Single and Paired Mutations in a Nanobody against an RND Transporter

The target is an RND transporter from an unclassified member of the Betaproteobacteria; the sequence shown may be only one domain of it.

Target sequence: MTATIAAFAFLVLASGSIHGAEGEAHKGQGTVNRVDANAGKVNLTHGPISSLKWPGMTMDFAVKDKQGLAKLKAGQKVEFKVAEQGKGQYVITEIAPVK

Starting nanobody: QVQLVESGGGPVEAGGSLRLSCAASGRTFGISVMAWFRQAPGKEREFLSVLHWRYGIRSIADSVKGRFTMSRDPAKITVYLQMNGLKPEDTAVYYCAASTDPRYTIDSYSEDYDDWGQGTQVTVSS

Predicted complex (target, then binder):
Amino acid sequence: MTATIAAFAFLVLASGSIHGAEGEAHKGQGTVNRVDANAGKVNLTHGPISSLKWPGMTMDFAVKDKQGLAKLKAGQKVEFKVAEQGKGQYVITEIAPVK
Amino acid sequence: QVQLVESGGGPVEAGGSLRLSCAASGRTFGISVMAWFRQAPGKEREFLSVLHWRYGIRSIADSVKGRFTMSRDPAKITVYLQMNGLKPEDTAVYYCAASTDPRYTIDSYSEDYDDWGQGTQVTVSS
């Protein structure tokens, strides 16, 4: 009695990203030093962002939604979320005043 | 006293690729960011890309996004500019620059950089 096992599926799984550039969001807090709303940029002095292993830094950020910058001014304390967009490119996806 | 040396330039046909390198030497301890600029004949220096050395934060100018990629060698103080899909308008002298100010993590001006290389010529023929 001959048993034939004839069940195989060749599925070549491409191990790669099928999504765009959006990484997981990382929460931060800081103070606005300067806003360039037309360019969609903000300079922040922020505290540590432990999920990225970043210390407190002063740096420029691009902001995804430029309209979120309209309510911000120098000296404003903010909470924000930053996500990796492409290799090493970080963009603020949410930013708001801290009450 | 930081010395920056660019290499990898040369002639290339349109549609081709080049990889530029910039090696830093000397008193490199204080380098926070390294950047690529270019200057075409008769034009001002144009910002292309910047990389924050310690945390790998980078940005690329919209004019070359999707074609140019900046990277680094973690074992050396060396940055690279991978240039794909080259066009005749990419013909320029390409400069590497460095600053001790970590603020410059997106587009910046040539005046923001303390140290500059001599440049490497890229010539894209049609």

Every structure and every outcome below is a computer prediction, resting on a model's own scoring of the interface, and none has been measured. Residues are numbered sequentially along each chain as shown.

The first step took the starting nanobody as its template and made the mutation S99→I in CDR3. Computationally, the binder carrying S99→I bound comparably to the template, which was therefore kept unchanged. The binder's S99 had no steady contact with the target, and I99 could not be placed with confidence. A residue facing no partner probably has little to lose or gain by becoming hydrophobic.

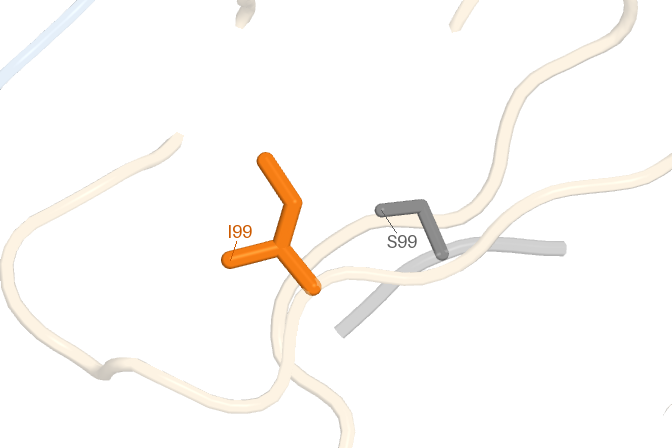
S99→I in close-up, with the old side chain in gray and the new one in orange; no target residue, which would be blue, lies close enough to be drawn. Here and below, any dashes link polar atoms that lie close in one sampled model; a bond that most other predictions lack is treated as absent in the text.

The second step turned to CDR2 with Y55→I. Per the model, this mutation probably impaired recognition of the target, and the template stood. The binder's Y55 had packed against W54, P55 and M57 of the target, whereas the pose with I55 was too uncertain to read. Isoleucine is hydrophobic but has no aromatic ring, which may be what this surface misses.

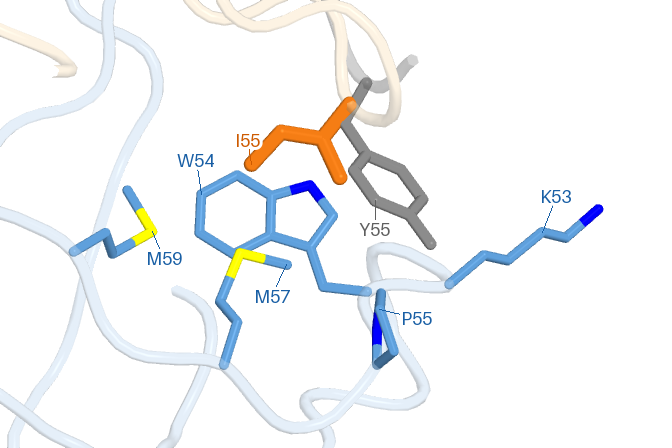
Y55→I in close-up, with the target's K53, W54, P55, M57 and M59.

The third step paired I57→R in CDR2 with Y104→K in CDR3. As far as binding the target goes, the pair was predicted to be detrimental, and neither mutation was kept. The binder's I57 had sat against the target's W54, M59 and Y90, while Y104 had only brushed D60. Neither new side chain was placed reliably. A charged arginine is probably a poor substitute for isoleucine among such hydrophobic neighbors, though the pair cannot be separated.

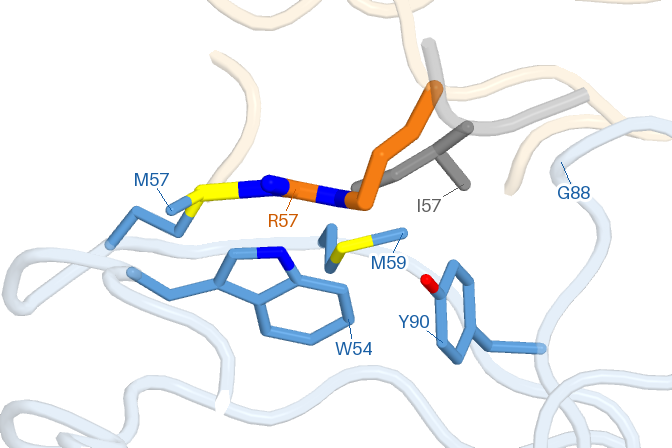
I57→R in close-up, with the target's W54, M57, M59, G88 and Y90.

The fourth step was T105→I in CDR3. With T105→I, predicted binding came out stronger than for the template, so I105 was carried forward. T105 had packed on the target's M59, and its side chain had hydrogen-bonded to the backbone of D60. I105 packed on both M57 and M59 and formed backbone-to-backbone hydrogen bonds with T58 and D60. The pose also shifted: the binder's I106 lost its packing on K41 and D60, and R103 exchanged a backbone hydrogen bond with D60 for one with T58. A larger hydrophobic side chain probably suits the two methionines better.

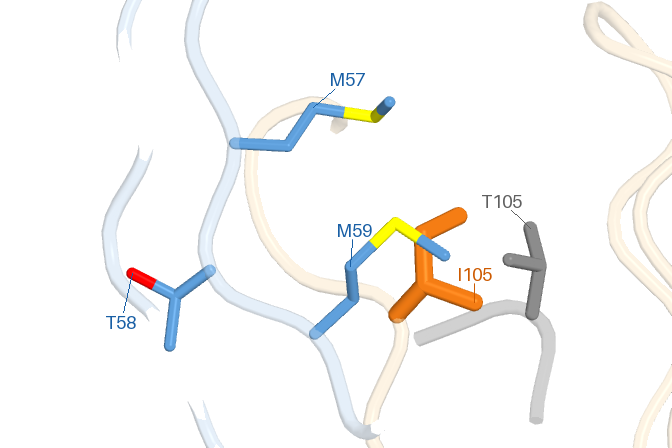
T105→I in close-up, the old binder laid onto the new pose, with the target's M57, T58 and M59.

The fifth step returned to position 55 with Y55→K. Computationally, the binder carrying Y55→K bound unfavorably compared with the template, and Y55 was retained. In this template Y55 packed on the target's W54 and P55; K55 had no dependable pose. Lysine offers a flexible charged chain where tyrosine had offered a ring, probably a poor trade beside tryptophan and proline.

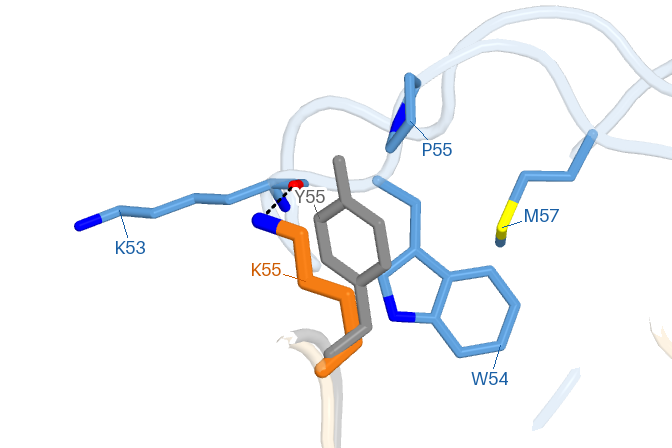
Y55→K in close-up, with the target's K53, W54, P55 and M57.

The sixth step combined S99→I with I106→V, both in CDR3. Per the model, the pair probably enhanced recognition of the target by a large margin, and both mutations entered the template. Position 99 still made no steady contact. The binder's I106 had only grazed R34, N43, T58 and D60, but V106 formed backbone-to-backbone hydrogen bonds with T58 and D60. Nearby, Y104 gained packing on M57 and a backbone hydrogen bond with T58, and Y109 came to pack on N43, while I105 gave up its packing on M59. The smaller valine may have let the loop settle closer, but I106→V was not tested alone. S99→I had made little difference by itself, though in an earlier template.

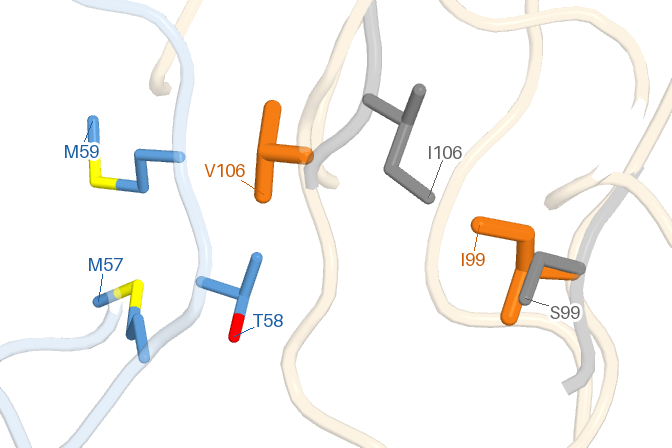
S99→I and I106→V in close-up, the old binder laid onto the new pose, with the target's M57, T58 and M59.

The seventh step joined G56→T in CDR2 to Y109→W in CDR3. As far as binding the target goes, this pair was predicted to be strongly detrimental, and the template was left alone. The binder's G56 had made only slight contact with the target's G88, whereas Y109 had packed on R34 and N43. Neither replacement was confidently placed. Tryptophan keeps an aromatic ring but is bulkier than tyrosine, so it may not have fitted, although G56→T could also have contributed.

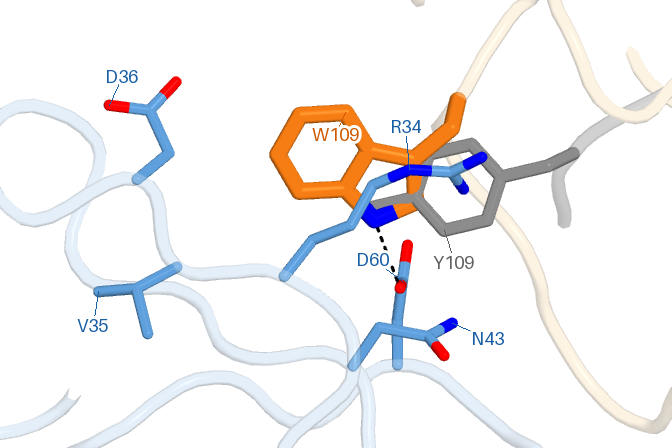
Y109→W in close-up, with the target's R34, V35, D36, N43 and D60.

The eighth step tested Y109→E on its own. With Y109→E, predicted binding came out far weaker than for the template, which again kept its tyrosine. Y109 had been packing on the target's R34 and N43, and E109 had no trustworthy pose. Glutamate's charge is opposite to that of R34, yet this probably did not make up for the lost aromatic ring.

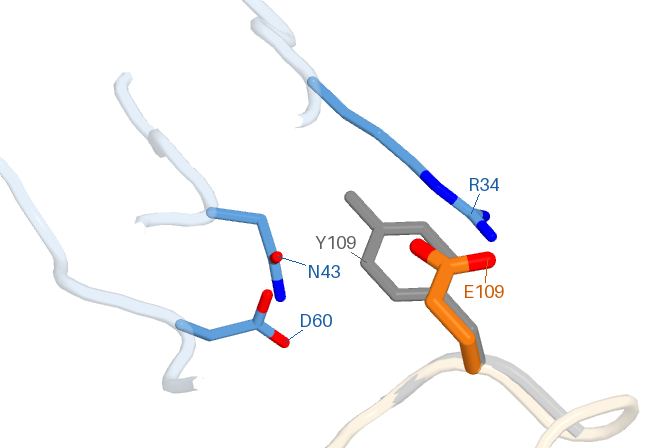
Y109→E in close-up, the variant laid onto the earlier design's pose, with the target's R34, N43 and D60.

The ninth step paired R58→G in CDR2 with S108→R in CDR3. Computationally, the binder carrying both bound far less favorably than the template, and both were dropped. The binder's R58 had packed on the target's K87 and G88 and shared a backbone-to-backbone hydrogen bond with G88. S108 had hydrogen-bonded to D60, in part through its backbone. No reliable contacts could be read for G58 or R108. Glycine has no side chain to pack with, and arginine is much larger than serine; either change, or both, may have done the damage.

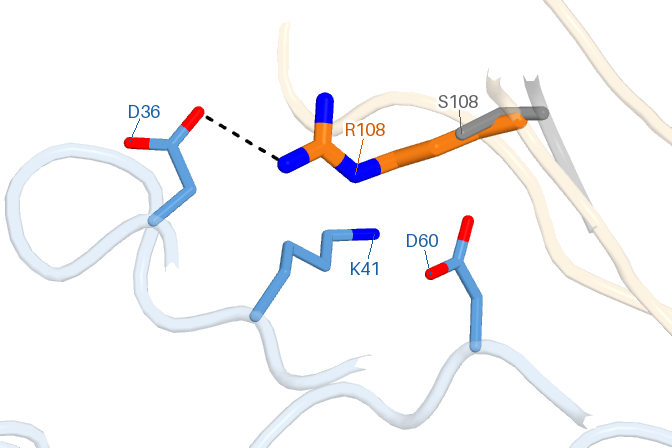
S108→R in close-up, with the target's D36, K41 and D60.

The tenth step put Y55→V together with Y109→E. Per the model, the pair probably impaired recognition of the target severely, and the template did not change. Y55 had packed on the target's W54 and P55, and Y109 on R34 and N43; both replacements were left without a confident position. Each mutation removed an aromatic ring. Y109→E had already been predicted to be very costly alone, so the share due to Y55→V remains unknown.

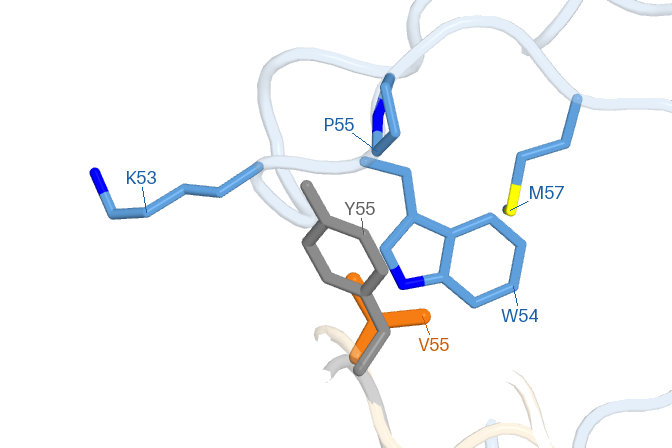
Y55→V in close-up, with the target's K53, W54, P55 and M57.

The eleventh step combined V106→H with Y109→R. As far as binding the target goes, the two together were predicted to be highly detrimental, and neither was adopted. H106 packed on the target's M59 and kept the backbone hydrogen bond with D60, but lost the one with T58. R109 still packed on R34 but no longer on N43. Elsewhere, the binder's Y104 lost its packing on M57 and its backbone bond with T58. Placing arginine beside the target's own R34 sets like charges against each other, a probable part of the cost.

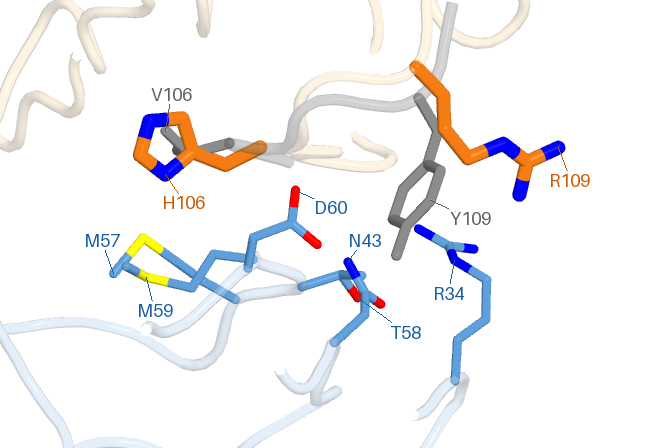
V106→H and Y109→R in close-up, with the target's R34, N43, M57, T58, M59 and D60.

The twelfth step made T100→S and Y104→Q, both in CDR3. With the pair, predicted binding came out stronger than for the template, and both were carried forward. Position 100 had no steady contact before or after. Y104 had packed on the target's P55 and M57; Q104 kept M57 and the backbone hydrogen bond with T58 but let P55 go. The binder's I105 now packed on T58, and D107 on D60. Glutamine, uncharged and without a ring, was evidently tolerated here, but the contacts do not show which mutation helped.

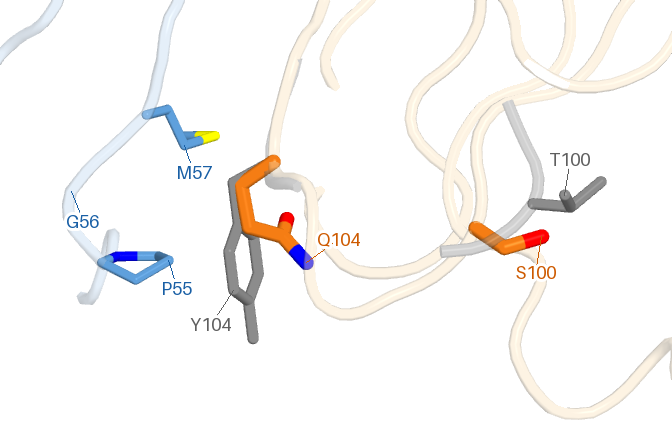
T100→S and Y104→Q in close-up, with the target's P55, G56 and M57.

The thirteenth step was I57→W in CDR2. Computationally, the binder carrying I57→W bound much less favorably than the template, so I57 stayed. I57 had packed on the target's W54, M57, M59 and Y90; W57 kept all of these except M57, and the binder's D107 lost its packing on D60. Tryptophan is hydrophobic, so the trouble was more likely its size than its polarity.

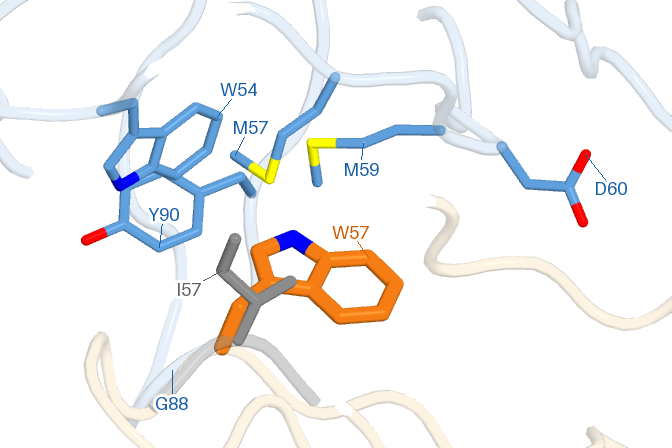
I57→W in close-up, with the target's W54, M57, M59, D60, G88 and Y90.

The fourteenth step changed two CDR2 residues at once, Y55→I and I57→D. Per the model, the pair probably impaired recognition of the target badly, and the template was unaltered. Y55 had covered the target's W54 and P55, and I57 had covered W54, M57, M59 and Y90; neither new side chain had a credible pose. A negative charge is probably unwelcome among those hydrophobic residues, but the loss belongs to the pair.

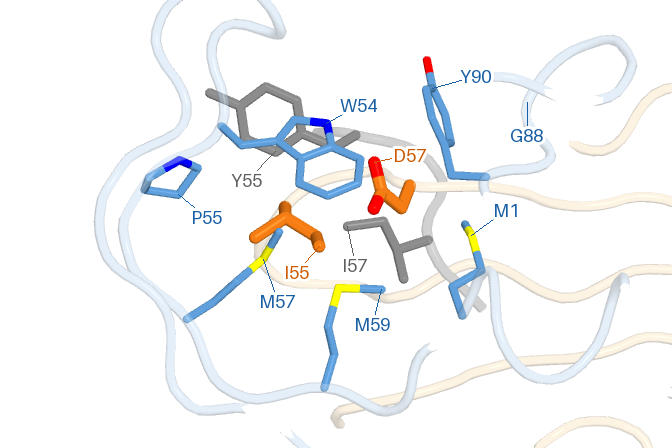
Y55→I and I57→D in close-up, with the target's M1, W54, P55, M57, M59, G88 and Y90.

The fifteenth step was W53→L, also in CDR2. As far as binding the target goes, this mutation was predicted to be beneficial, and L53 joined the template. Neither the binder's W53 nor L53 made a steady contact with the target, so the contacts do not explain the gain.

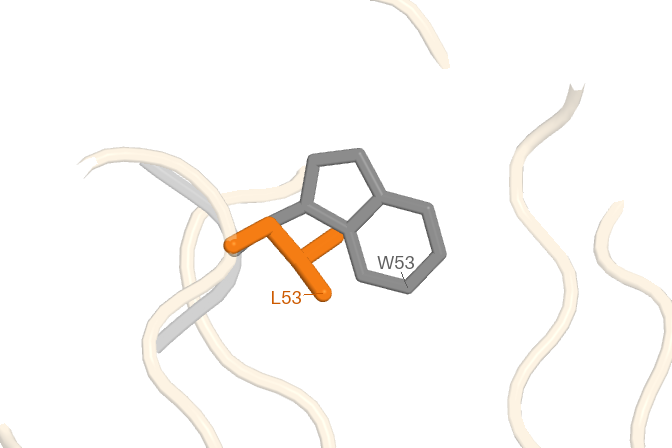
W53→L in close-up; no target residue lies close enough to be drawn.

The sixteenth step paired I57→V in CDR2 with I105→S in CDR3. With both in place, predicted binding came out far weaker than for the template, and neither was retained. V57 still packed on the target's W54 and M59 but lost M57 and Y90. S105, like I105, packed on T58, while the binder's Q104 lost its backbone hydrogen bond with T58. Both mutations reduced hydrophobic bulk, a likely cause, though their effects cannot be told apart.

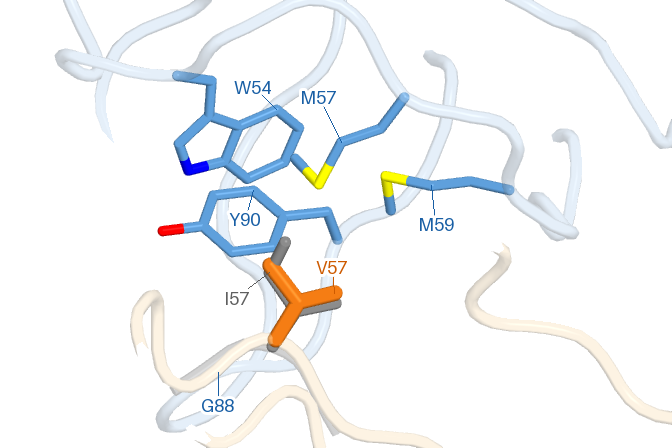
I57→V in close-up, with the target's W54, M57, M59, G88 and Y90.

The best design overall was therefore the template left by W53→L. It carries W53→L, S99→I, T100→S, Y104→Q, T105→I and I106→V, and was predicted to bind far better than the starting nanobody.

Final design: QVQLVESGGGPVEAGGSLRLSCAASGRTFGISVMAWFRQAPGKEREFLSVLHLRYGIRSIADSVKGRFTMSRDPAKITVYLQMNGLKPEDTAVYYCAAISDPRQIVDSYSEDYDDWGQGTQVTVSS

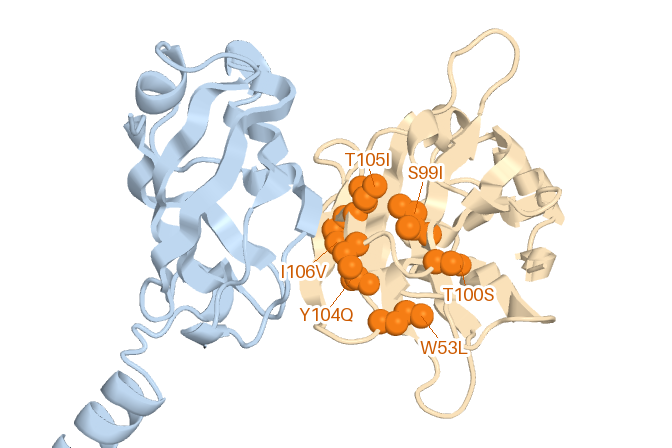
The whole final complex, target in pale blue and binder in pale orange, with the side chains that differ from the start as orange spheres.

Taken together, the predictions favor a binder that covers the target's hydrophobic patch of W54, P55, M57, M59 and Y90 with closely matched side chains. At position 55 they favor tyrosine: isoleucine and lysine each did worse alone. At 57 they favor isoleucine: tryptophan alone was far worse, and valine, arginine and aspartate appeared only in losing pairs. In CDR3, position 109 wants tyrosine against R34 and N43. Glutamate failed there alone, and tryptophan and arginine failed in company. Isoleucine at 105 and valine at 106 are favored beside T58 and D60, where the loop's backbone hydrogen bonds seem worth protecting, although valine's own share was never isolated. Glutamine is acceptable at 104. R58 and S108 are best left alone, with the caution that they were changed only together. What to avoid is charge or excess bulk against the hydrophobic patch, and the loss of the aromatic rings at 55 and 109. Finally, residues without direct contact, such as 53, can still shift the prediction for reasons the contacts do not reveal.